Mutating a Minibinder Against a DUF1801 Domain-Containing Protein

The target was a DUF1801 domain-containing protein from an Acidobacteriota bacterium.

Target sequence: MATSSDFEAIFARLRSILAPHSVRLSVKADAPDHYCLEIPLSPKVNKGFPVGWVKIGRGYVSYHFMPVYMFPELRASISQKLRARMQGKSCFNFKVVDEDLFKELEQVTEKGFAIAKDAGYEP

Starting binder sequence: GELSEEEKDFKEENARDEIEAARGFFQLEAVKALKKAKSPKEAARLGKELIKAFAAFNDNFTIKSLTEIFIEIAELILSEKDFEEFLKKIEGFQ

Backbone model:
């Protein structure tokens, strides 16, 4: 496997997409290899919904963004190049820095949070 | 090339994490539907609509499994009396 050890750089860049949203969401995890944001479900249910997270794993870095899963139109708008990095309906896997893809993912993230807010999921 | 065993494990972890997060999304929808409903009958109707839509969207969930989750949330949100009437309207939904 000839993959560069760029994982920390990938993680930091992808974390920077999610971190601005922490001002209104709960931070469930904030570690060198894991960053996770949650939307609270309800005071009566006392649970959180993990809406976006990034992890350094073995062999690659994974970015998860549940609005891509939740909103088929958002998922359909993703370029073929970014879609080639998808696993399932919400996960994007990266072994190398690709700023064009990261900029697209940032746009998808901003759009997804806007849709989620309009739908009443965010406080 | 072929994934290493460690990469396969991480890939499986990612798949499990997505399913668990999708369950959380359904629970968000359930809370919204139950708070919007004006009666136990309407709660069951909205629940059935949500369950069908979610099951059609995601092969990892069945109508039965989503109905069980919706009932669990309904028990937490509705009064005991409203829950009893609601349950009669949604039990056995397939």
């Amino acid at each position: 496997m000839a993959t560069s050890s760029d994982f920390e750089a990938i993680f930091a860049r992808l974390r920077s997409i999610l971190a601005p949203h922490s001002v209104r969401l709960s931070v469930k995890a904030d570690a060198p290899d894991h960053y996770c944001l949650e939307i609270p479900l309800s005071p009566k249910v006392n649970k959180g919904f993990p809406v976006g997270w990034v992890k350094i794993g073995r062999g690659y870095v994974s970015y998860h963004f549940m609005p891509v899963y939740m909103f088929p139109e958002l998922r359909a708008s993703i370029s073929q190049k970014l879609r080639a990095r998808m696993q399932g309906k919400s996960c994007f896997n990266f072994k190398v820095v690709d700023e064009d893809l990261f900029k697209e993912l940032e746009q998808v993230t901003e759009k997804g949070f806007a849709i989620a807010k309009d739908a009443g999921y965010e406080p | 090339g072929e994934l290493s065993e460690e990469e396969k494990d991480f890939k499986e972890e990612n798949a499990r994490d997505e399913i668990e997060a999708a369950r959380g999304f359904f629970q968000l929808e359930a809370v919204k539907a139950l708070k919007k409903a004006k009666s136990p009958k309407e709660a069951a109707r909205l629940g059935k609509e949500l369950i069908k839509a979610f099951a059609a969207f995601n092969d990892n969930f069945t109508i039965k499994s989503l109905t069980e989750i919706f009932i669990e949330i309904a028990e937490l949100i509705l009064s005991e009396k409203d829950f009893e009437e609601f349950l009669k309207k949604i039990e056995g939904f397939q």

Binding was never measured; all structures and effects described here are computed predictions.

The first mutant was F10E, in the binder's first helix, where F10 lay against target K55, G57, Y60 and S62. In terms of predicted binding, it was on par with the starting design, which remained the baseline. The glutamate left K55 and S62 but hydrogen-bonded to the target backbone at R58 and G59, perhaps trading packing for polar contacts of similar value.

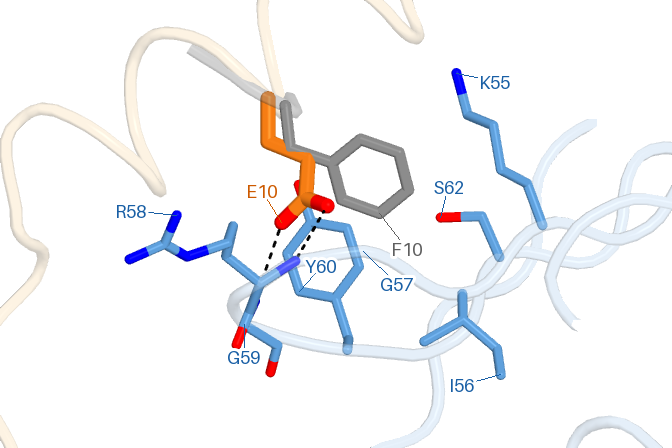
F10E near target K55, G57, R58, G59 and Y60, with the old side chain gray, the new one orange and target residues blue. Here and below, any dashes link polar atoms that lie close in one sampled model; the description keeps to bonds found in a majority of the models.

F10A+E29F removed the same ring and replaced E29, a first-helix residue hydrogen-bonded to target Y121. The modelled complex held together about as well as before. A10 touched only Y60, while F29 rested on target M70 and Y121. Apparently neither original side chain was indispensable, although the mutations could have offset each other.

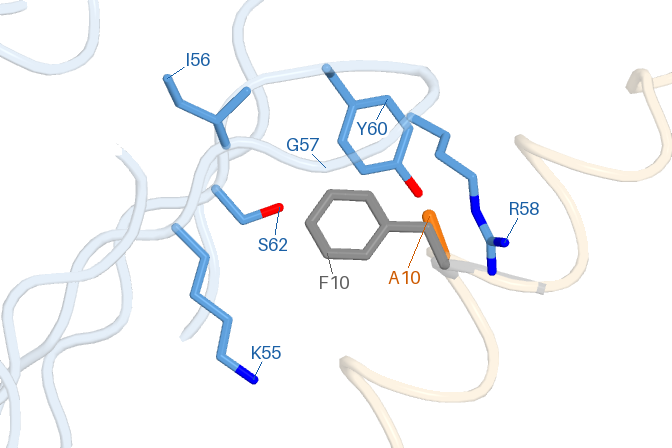
F10A beside target K55, G57, Y60 and S62.

A21K lengthened a residue in the middle of the first helix that sat against target W53 and M66. In the model, this left the binder far worse at binding. The lysine reached target H64 and S90 and hydrogen-bonded to both, but binder D17 lost its salt bridge to target K55. Crowding a long, charged chain into a snug hydrophobic site probably cost more than the new bonds repaid.

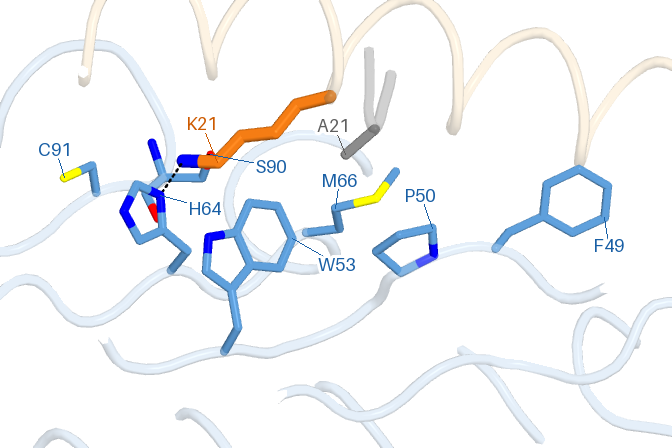
A21K among target W53, H64, M66 and S90.

F57L, in the second helix, replaced a ring that contacted target Y69, P72 and R75. For this mutant, the predicted strength of binding persisted. The leucine only grazed target R75 and K89, suggesting that the ring's contacts contributed little.

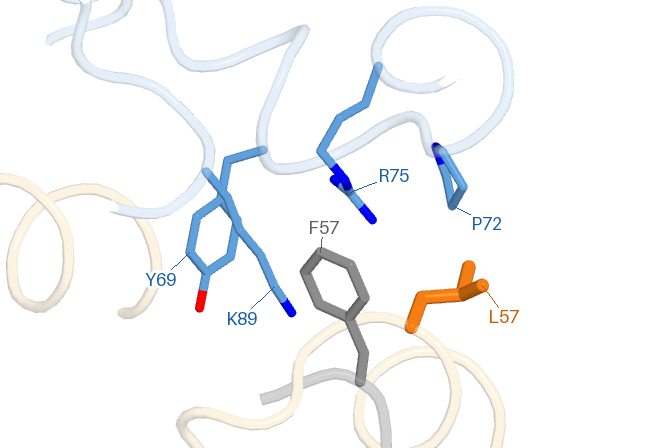
F57L near target Y69, P72, R75 and K89.

V31Y enlarged a first-helix residue that just brushed target L41, S42 and V45. Its computed affinity was similar to the baseline's. The tyrosine settled against S42 and V45, but covering this loop more fully seemed to add little.

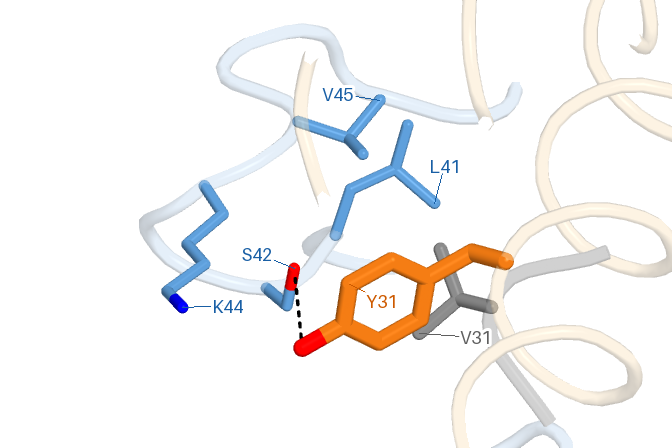
V31Y beside target L41, S42 and V45.

E7D shortened an acid early in the first helix that touched target G59 and Y60 and formed a salt bridge with K95. The mutant was predicted to equal the baseline. The aspartate lost the salt bridge and hydrogen-bonded to the G59 backbone, plausibly an even exchange.

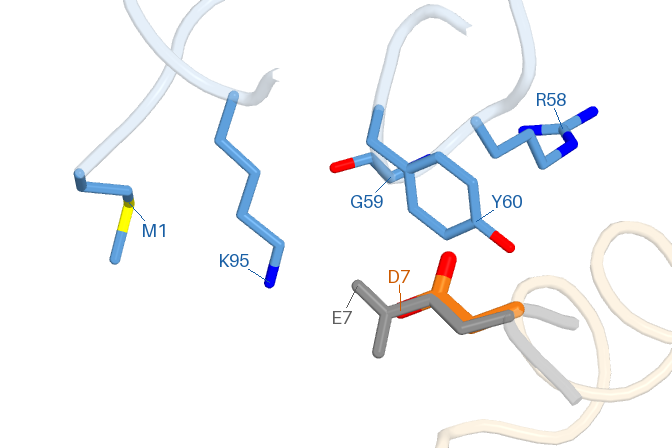
E7D near target G59, Y60 and K95.

A22Q replaced a first-helix alanine that touched target Y69. Owing to this mutation, the modelled complex strengthened, and the mutant became the baseline. Q22 still lay on Y69, and binder F25 now joined it, while binder V31 and L76 gained contact with target L41 and V45, respectively. Some other contacts were lost, including that of binder E18 with Y69. The longer side chain may have helped the binder seat better overall.

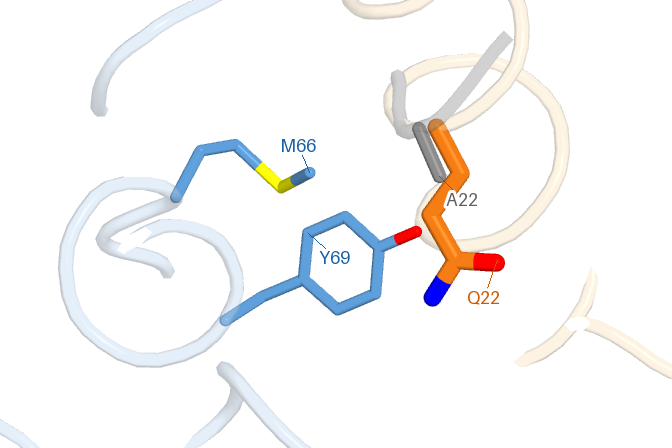
A22Q beside target M66 and Y69.

F10D+N58D replaced the ring lying on target K55, G57, Y60 and S62, together with a binder loop asparagine hydrogen-bonded to target Y69. In the model, the pair appeared to improve binding, and both were carried into the baseline alongside A22Q. D10 hydrogen-bonded to the target backbone at R58, G59 and Y60, and binder D9 gained a salt bridge to R58. D58 kept the bond to Y69 and also rested against it. A short carboxylate is well suited to accepting bonds from a loop's backbone amides, but neither mutation was tested alone, so the credit could not be divided.

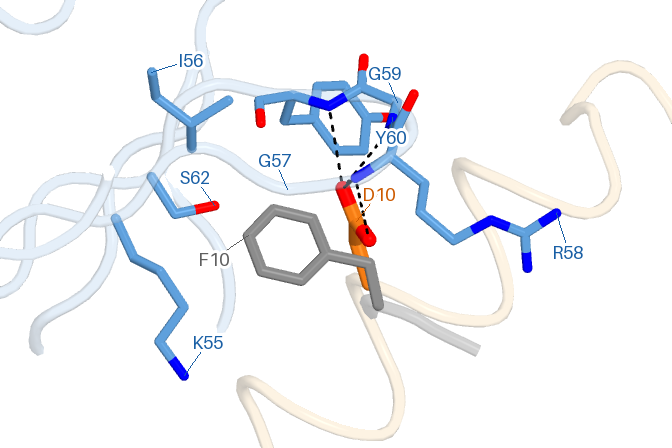
F10D beside target G57, R58, G59 and Y60.

A21Y put an aromatic ring in place of the alanine facing target W53 and M66. For this mutant, the predicted strength of binding shrank. The tyrosine kept both contacts and added target P50. Since lysine had also done harm here, the likely common problem was size.

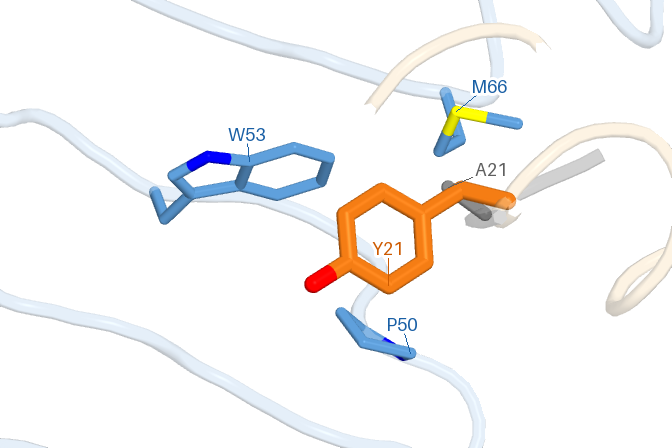
A21Y against target P50, W53 and M66.

D10E+Q22M lengthened the acid bound to the target's R58–Y60 backbone and replaced the glutamine on target Y69. Computed affinity was lower than the baseline's. E10 lacked the hydrogen bond to Y60, and the salt bridge from binder D9 to R58 disappeared, while M22 touched target M66 as well as Y69. A poorer fit at the loop or the loss of the glutamine's polar tip could have been responsible.

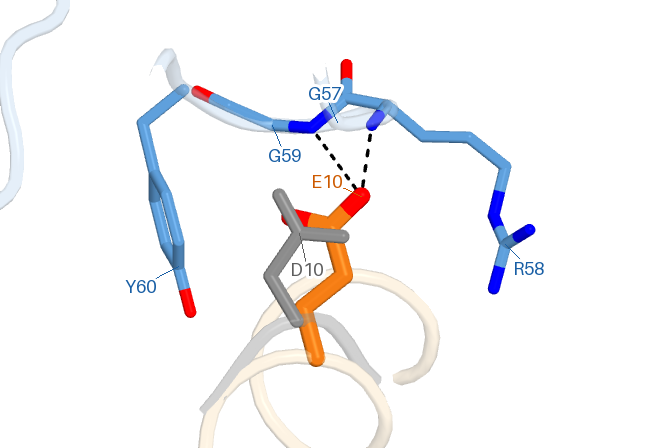
D10E beside target G57, R58, G59 and Y60.

F25V+L28Y altered neighbouring hydrophobic residues of the first helix. Both touched target F49 and Y121, with F25 also on Y69 and M70, and L28 on L41. In terms of predicted binding, the mutant matched the baseline. V25 no longer reached Y121, whereas Y28 extended to target I39 and hydrogen-bonded to the G120 backbone. The larger residue may have compensated for the smaller one.

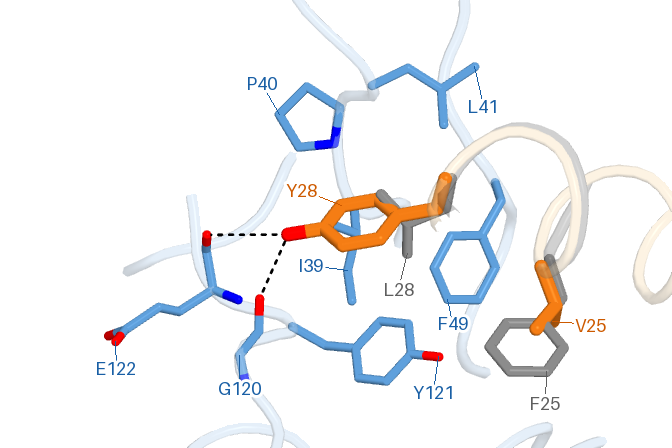
L28Y and F25V near target I39, L41, F49, G120 and Y121.

E6Q+L76K neutralized a first-helix acid paired with target R58 and put a charge on a third-helix residue touching target V45. The modelled complex was about as stable as before. Q6 lost the salt bridge but stayed against R58, and K76 still touched V45, as lysine's hydrocarbon stem allows. Both sites seemed tolerant.

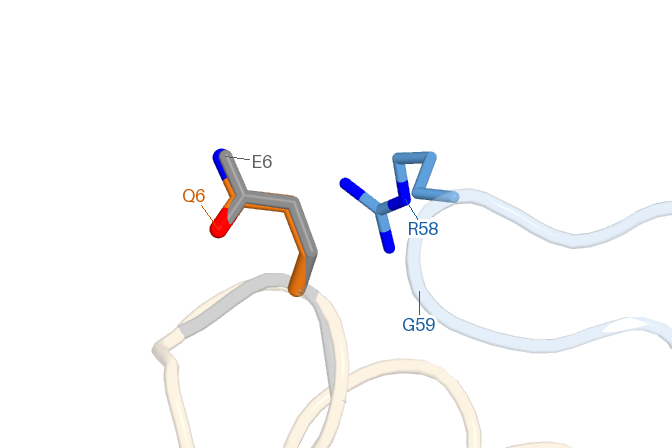
E6Q beside target R58 and G59.

D10K+F54H reversed the charge of the residue bonded to the target's R58–Y60 backbone and replaced a second-helix ring that scarcely met target Y69. In the model, the binder appeared no better or worse. K10 touched G57 and Y60 without those hydrogen bonds, and H54 remained marginal. Binder D58 gained a salt bridge to target K89, which may have compensated, but the result cautioned against treating D10 as essential.

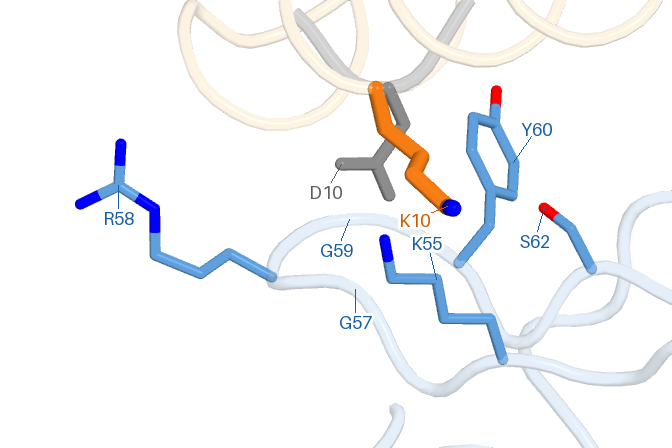
D10K near target G57, R58, G59 and Y60.

Q27A+E29Q changed a first-helix glutamine that skimmed target L41 and K47, and the glutamate bonded to target Y121. For this pair, predicted binding strength held steady. A27 and Q29 made only faint contact with L41 and Y121, respectively. As with the earlier mutant containing E29F, the hydrogen bond to Y121 seemed dispensable.

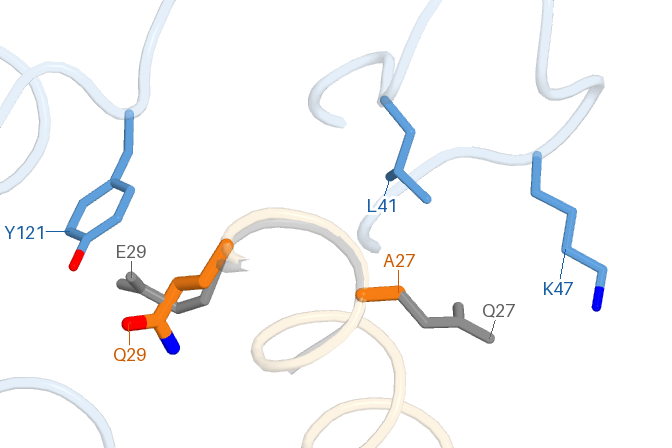
Q27A and E29Q near target L41, K47 and Y121.

K11I replaced a first-helix lysine that lay on target Y60 and Q87 and bonded to Q87 through its own backbone. Computed affinity was similar to the baseline's. Isoleucine preserved these contacts, suggesting that the positive charge was unnecessary.

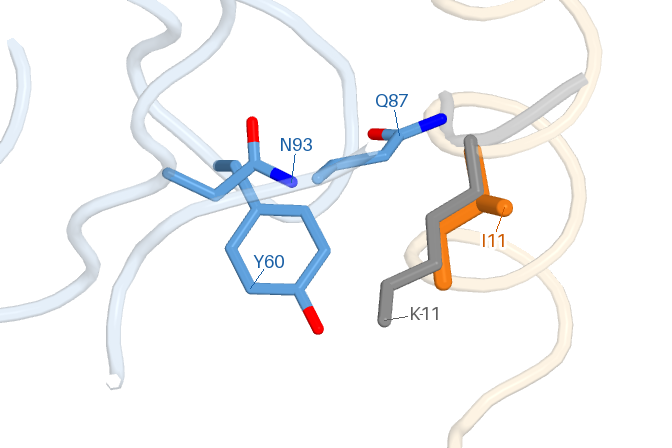
K11I beside target Y60 and Q87.

K11S+I77N shortened that lysine and made polar a third-helix residue resting on target K44 and V45. The mutant was predicted to be inferior to the baseline. S11 retained only its backbone bond to Q87, while N77 lost both V45 and its backbone bond to K44. Reduced nonpolar packing was a plausible cause, at either site or both.

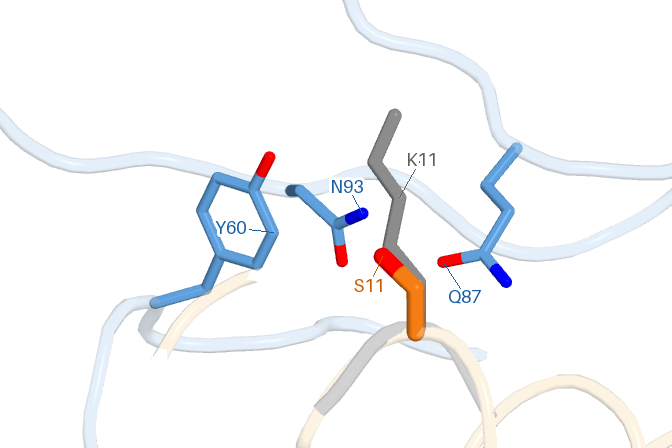
K11S near target Y60, Q87 and N93.

E6R reversed the charge of the glutamate paired with target R58. The modelled complex remained about as strong as before. R6 lay against R58 without a salt bridge, supporting the inference that this pairing near the end of the helix mattered little.

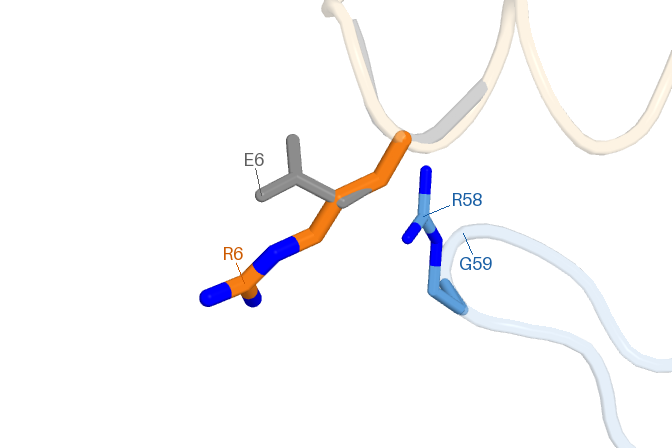
E6R beside target R58 and G59.

The best design was therefore A22Q+F10D+N58D. It was predicted to bind far better than the starting design, with a confidently modelled interface.

Final binder sequence: GELSEEEKDDKEENARDEIEAQRGFFQLEAVKALKKAKSPKEAARLGKELIKAFAAFDDNFTIKSLTEIFIEIAELILSEKDFEEFLKKIEGFQ

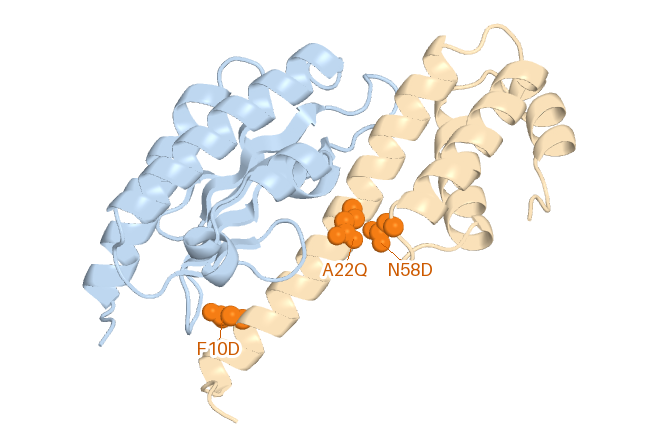
The final complex, with the target pale blue, the binder pale orange and the side chains that differ from the start shown as orange spheres.

The predictions favored a binder whose first helix carried most of the interface, with a polar stretch followed by a more hydrophobic one. In the polar stretch, binder E13 and D17 paired with target K55, N14 hydrogen-bonded to target S62, H64, Q87 and N93, and E18 bonded to the target's K89–S90 loop, although none of these was tested by mutation. Further along, the preferences were a small residue at binder position 21 against target W53 and M66, and glutamine at 22 against target Y69. Large nonpolar or aromatic surface at 25 and 28 covered target F49 and Y121, with some freedom in how the bulk was shared.

Aspartates at binder positions 10 and 58 were favored as a pair, facing the target's R58–Y60 backbone and Y69, though position 10 accepted varied side chains. Positions 6, 7, 27, 29, 31, 54, 57 and 76 tolerated the substitutions tried. The changes to avoid were a large side chain at 21, especially lysine, and the combinations D10E+Q22M and K11S+I77N; the latter argued for keeping side chains with nonpolar bulk at 11 and 77. Additional contacts alone did not ensure better predicted binding.